The starting design is a nanobody that lies across a helix, a short strand and the neighbouring loops of its target, a DUF3828 domain-containing protein from Enterobacteriaceae. All structures and binding effects here are computed, not measured.

Target: MKSNLILAILLLPTLASAAQKFPPEVSAALQFNKWYISQIIIGKEPLKNYEALRPYVTRETISKLKAMDKLDPDEYDVPDVDMFIKAQGYEDDWGIVSARALDYDAACMQVYISFGKKRDHTVIDCMVKEDGVWKVESVASMNISDNLMME

Starting nanobody: EVQLVESGGGVVQPGGSLRLSCAASGFTISDHLMYWYRQAAGIERELIAAIMTDGSPAYVDSVKGRFTISRDNSENTMYLQMNSLRAEDTGLYYCARQVGRQHPYKPDLGLLSWGQGTLVTVSS

In silico complex, binder last:
């Protein structure tokens, strides 16, 4: 009589409400980055899986990724830097993904996403709404160094 | 000294279940990305599952839904629950720890620390 009444009833009506901890654009960025790093960790190549990217990444960005994949290797030699995580490698704790900040401009909602427990590696996801769904339009690295034609 | 010791392998019929254990010493298992690999005779070692430092699992498609990776931090032990076993699951099962910065898409197995393996045989 008593134990089933107390625990089962009081907390379950808020199941949908508990999932809404962050704004939708932040939740979408977190879901994408967690899914993406998990694919890399298990040895998959999500950058080339355009259908799997479709729920998370805009059609425009996927189209540009396809176009870049068709470039002549003699004219376009790209190092092994993954365009979404902005790194050539990953540390063993990068499966820990956190949202650090949300900023705003006229182009997109900028979500700051960090990988790892120390949050030493941060990317900025430019989030836009496509057909009512928040998706990644572009990604920038937060780690800035001088790289403009100095040598 | 870092050690990984697998146990729980054995002979089982198709459709059966086994639970593998990987006891770790010399490090804290929850601080590292941990893997299960398997190796059939004459084939290269194959990644099958990973558990991330936050406890999130990941699986290759061939075992997803049948295998469950987990760990018990108080026992410093990782597990692989294997259900609905098939003949093609036969092989030597290894646990492994990532020790270096790994490359995307092309894992360097030299950046893993390995156990000795436990044999799983699925036969009628």

Numbering runs sequentially along each chain rather than by an antibody scheme. The binder's L33, Y35 and M52 cover target I41 on the helix, while its L47, A58 and V60 surround target I42. CDR3 follows the target strand from G89 to E91, and binder D54 and D61 form salt bridges with target K34 and K44. Each variant is made from, and compared with, the reference: the best design so far.

Q: Might the L33M, T53Y variant be expected to bind the target more poorly?

A: Yes, far poorer binding is expected. Binder L33 rests against target I41 and D92, and binder T53 against target D93. The variant cannot be placed reliably, so its contacts cannot say which mutation is responsible.

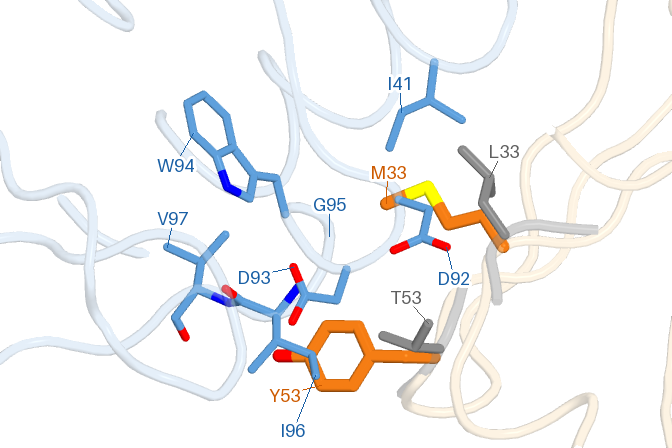
L33M and T53Y are laid onto the earlier pose near target I41, D92 and D93, with old side chains gray, new ones orange and target residues blue. In every panel, a dashed line is a polar contact in that particular model; the text counts only contacts that most of the models share.

Q: How would binding shift if the binder took on L33A and Q98H?

A: It would likely weaken greatly, and no dependable pose emerges. Alanine may leave a gap beside target I41, while histidine may fail to replace the hydrogen bond from binder Q98 to the backbone of target Y90.

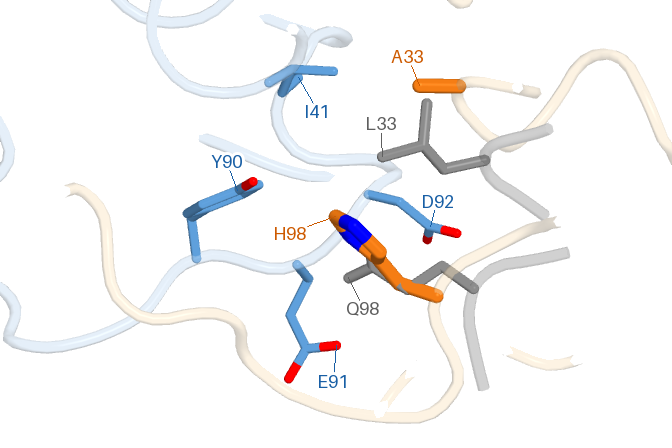
L33A and Q98H appear with target I41, Y90 and D92.

Q: Would the H32F variant bind less well than the reference?

A: Yes, much less well, by prediction. Binder H32 hydrogen-bonds to target D92. The variant has no trustworthy pose, but a larger, nonpolar ring plausibly sits badly beside that carboxylate.

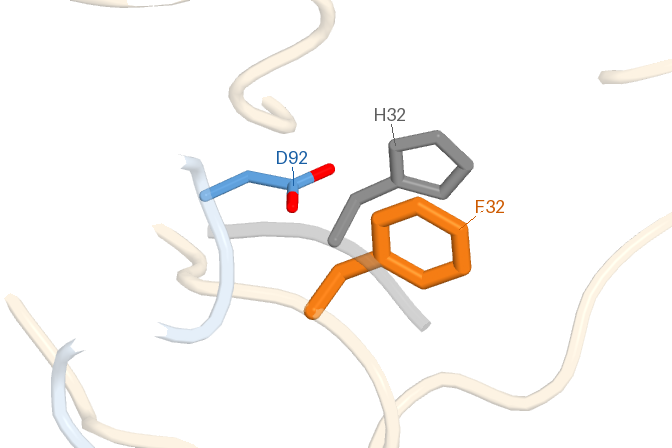
H32F is shown beside target D92.

Q: Relative to the reference, would A50Y with S56Y be expected to raise or lower binding?

A: Lower it sharply, most likely. In CDR2, A50 grazes target I41 and I42, and S56 hydrogen-bonds to target K34. Tyrosines may crowd the helix, though the modelled complex is too uncertain to show it.

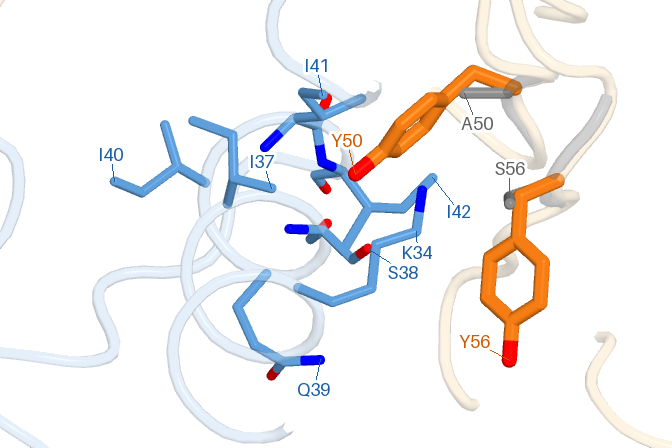
A50Y and S56Y are overlaid on the earlier pose near target K34, I41 and I42.

Q: Does R101Y with H103R weaken the interaction?

A: No, the predicted interaction tightens. Binder Y101 gives up arginine's salt bridge to target E91 but stays against the strand, reaches target Q88 and hydrogen-bonds to the backbone of target G89. Binder position 103 only brushes target Q88 and Y90, before and after. Neither mutation is tested alone, and both enter the reference.

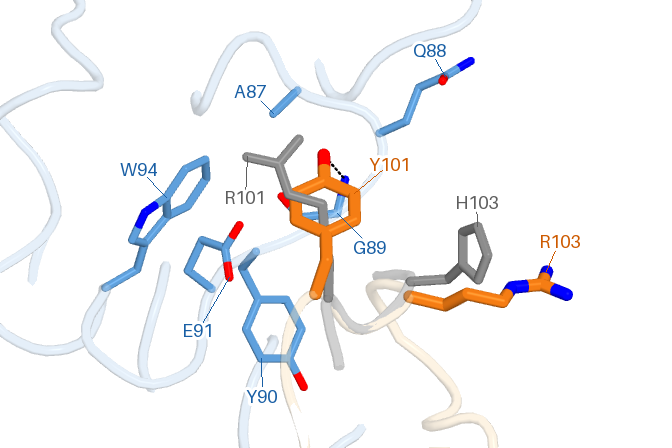
R101Y and H103R appear along target Q88 to E91.

Q: Might the M52V variant be expected to bind more poorly?

A: Yes, poorer binding is expected. Binder M52 spans target S38, I41 and G95, whereas valine reaches only G95, and binder A58 loses touch with target I42. The site seems to need methionine's length.

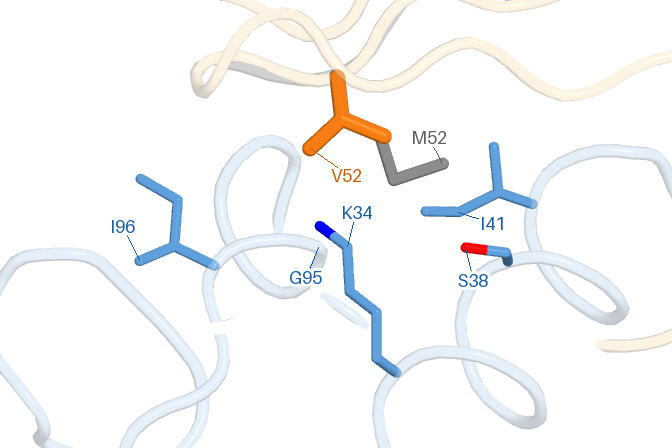
M52V is shown among target S38, I41 and G95.

Q: How would binding shift with H32F and V99T?

A: It would probably weaken greatly, and the binder's placement becomes uncertain. Binder V99 has no lasting target contact, while phenylalanine cannot make histidine's hydrogen bond to target D92. H32F, already damaging alone, is the likelier cause.

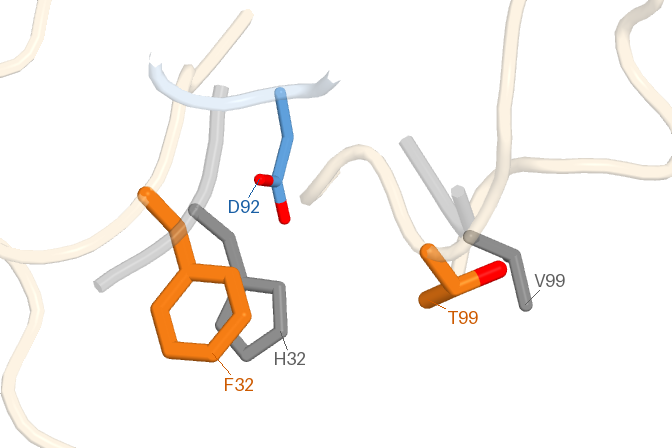
H32F and V99T appear with target D92.

Q: Would the V99T, P104L variant bind less well than the reference?

A: No, it is predicted to bind better. Binder P104 touches target Q88 and G89; leucine also reaches target I40, D82, I85 and Y90. Unlike proline it has a backbone NH, and a backbone hydrogen bond with target Q88 appears. These gains seem to outweigh what is lost: binder Y35's hydrogen bond to target I41, and the contacts of binder Y101 and Y105 with target Q88 and I40, respectively. Binder T99 makes no persistent contact, though an indirect contribution is possible. Both mutations carry forward.

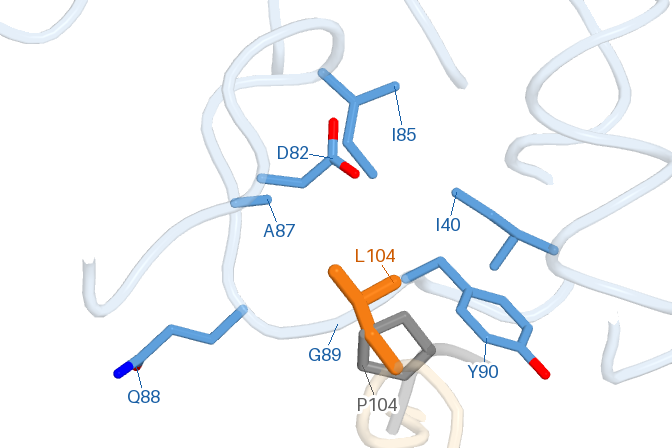
P104L is shown among target I40, D82, I85, Q88 and Y90.

Q: Would Y101R with L104P be expected to raise or lower binding?

A: Lower it, most likely. Arginine regains the salt bridge to target E91, and binder Y35 and Y105 recover their lost contacts. Proline, however, gives up target D82, I85 and Y90 and the backbone bond to Q88, which may be the greater cost.

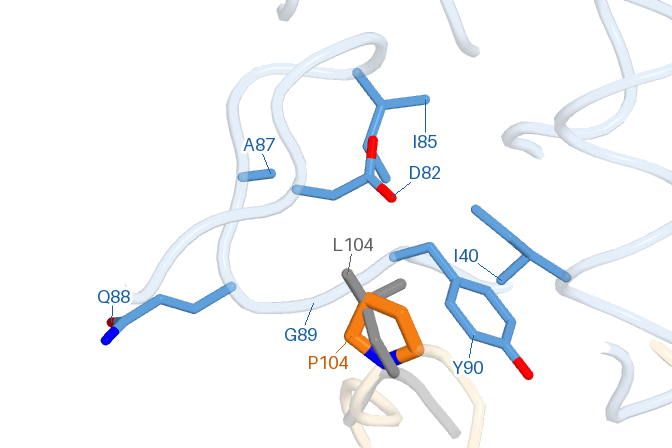
L104P is shown among target I40, D82, I85, Q88 and Y90.

Q: Does Y101R with Q102V weaken the interaction?

A: Yes, the modelled interaction weakens greatly. Binder R101 pairs with target E91 and reaches target W94, while binder V102 keeps glutamine's backbone bond and contact with target Y90. The contacts do not explain the drop.

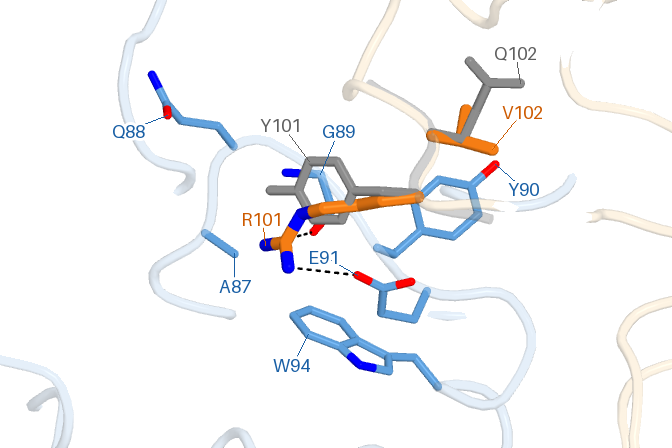
Y101R and Q102V appear with target Y90, E91 and W94.

Q: Might the T53L variant be expected to bind more poorly?

A: No, better binding is expected. Leucine keeps threonine's contact with target D93 and extends to target I96, plausibly burying more nonpolar surface. Target D92 also changes partners, losing its hydrogen bond with binder H32 and gaining a backbone bond with binder G100. T53L joins the reference.

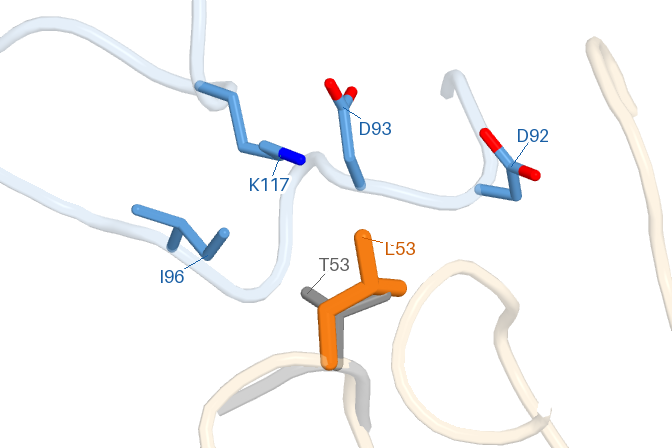
T53L is shown near target D92, D93 and I96.

Q: How would binding shift if the binder took on Y101H and Q102L?

A: It would likely weaken greatly. Binder H101 stays on the strand, hydrogen-bonding to target Y90 and E91 but no longer G89. Binder L102 keeps its contacts with target Y90, while binder G100 loses its backbone pairing with target D92. Such modest changes hardly account for so large a fall.

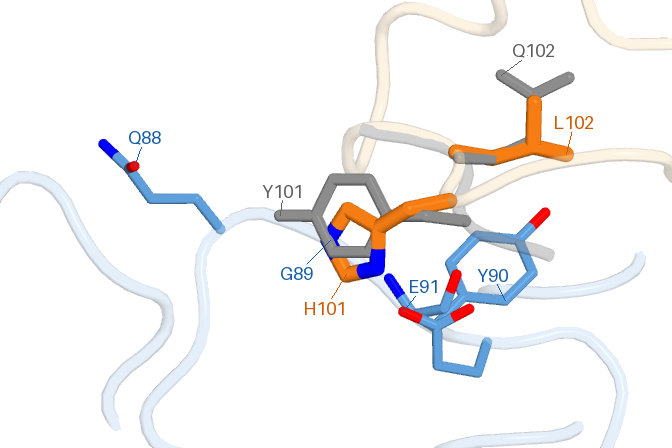
Y101H and Q102L appear along target Q88 to E91.

Q: Would the Y101R variant bind less well than the reference?

A: No, about as well, by prediction. Arginine gains the salt bridge to target E91 but leaves target Y90, and gains and losses elsewhere seem to balance. This suggests that L104P and Q102V drove the earlier losses alongside Y101R, although the reference has since changed.

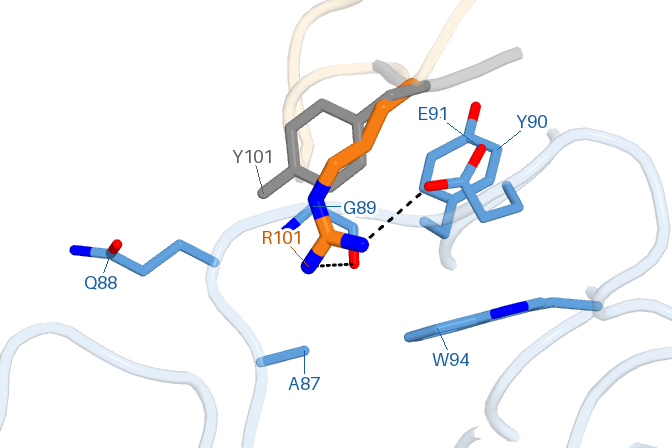
Y101R is shown beside target G89, Y90 and E91.

Q: Would Q98N with G100H be expected to raise or lower binding?

A: Neither; it would likely stay about the same. The shorter binder N98 only skims target D92, and binder H100 loses glycine's backbone bonds to it. Binder H32 and the backbone of binder L33 hydrogen-bond to that aspartate instead, perhaps compensating. The reference stands.

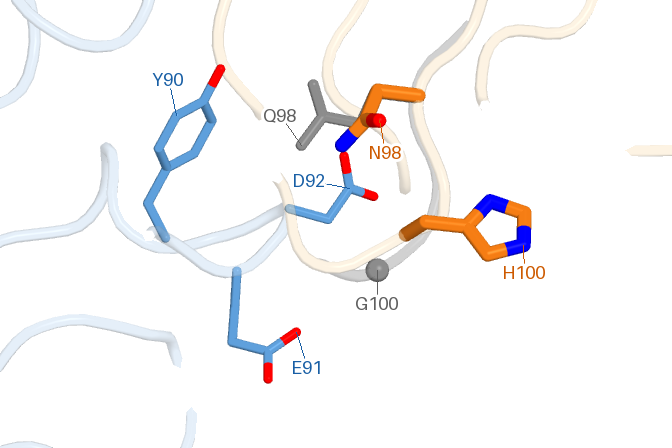
Q98N and G100H appear with target Y90, E91 and D92.

Q: Does M52Y weaken the interaction?

A: Yes, the predicted interaction is far weaker. Tyrosine still meets target S38 and I41 and adds a hydrogen bond to the S38 backbone, but leaves target G95. Binder D54 loses its salt bridge to target K34, and binder G100 its backbone pairing with target D92, although binder D31 gains a bridge to target K117. The rigid ring may shift the binder where flexible methionine fits.

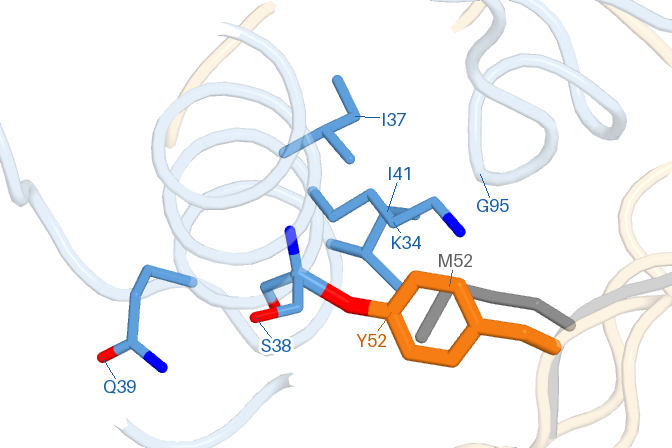
M52Y is shown among target K34, S38, I41 and G95.

The best design overall carries T53L, V99T, R101Y, H103R and P104L, and is predicted to bind far better than the start.

Final nanobody: EVQLVESGGGVVQPGGSLRLSCAASGFTISDHLMYWYRQAAGIERELIAAIMLDGSPAYVDSVKGRFTISRDNSENTMYLQMNSLRAEDTGLYYCARQTGYQRLYKPDLGLLSWGQGTLVTVSS

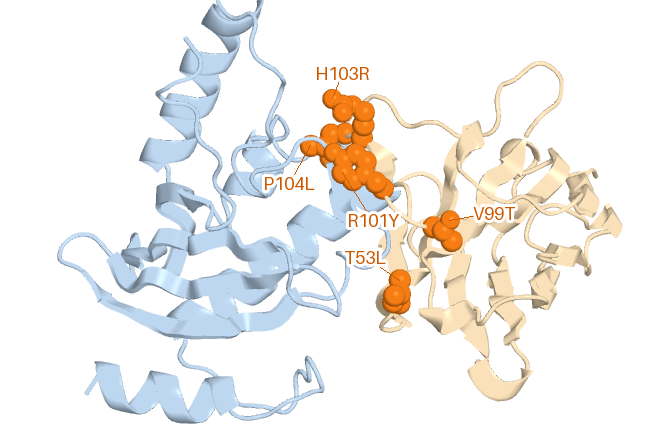
The final complex shows the target in pale blue and the binder in pale orange, with side chains that differ from the start as orange spheres.

What, then, does this target want? The predictions favor well-fitted nonpolar side chains over its isoleucines: binder L33 and M52 on target I41, binder L47, A58 and V60 on target I42, binder L53 on target I96, and probably binder L104 by target I40 and I85. Along the target strand, they accept tyrosine or arginine at binder position 101 and appear to prefer glutamine at 102. They also favor keeping polar partners for target K34 and D92, though the partner for D92 can vary.

They argue against phenylalanine at binder position 32 and against valine or tyrosine at 52. Less certainly, since these mutations come in pairs, they also discourage replacing binder L33 or Q102, returning to proline at 104, and putting tyrosines at 50 and 56.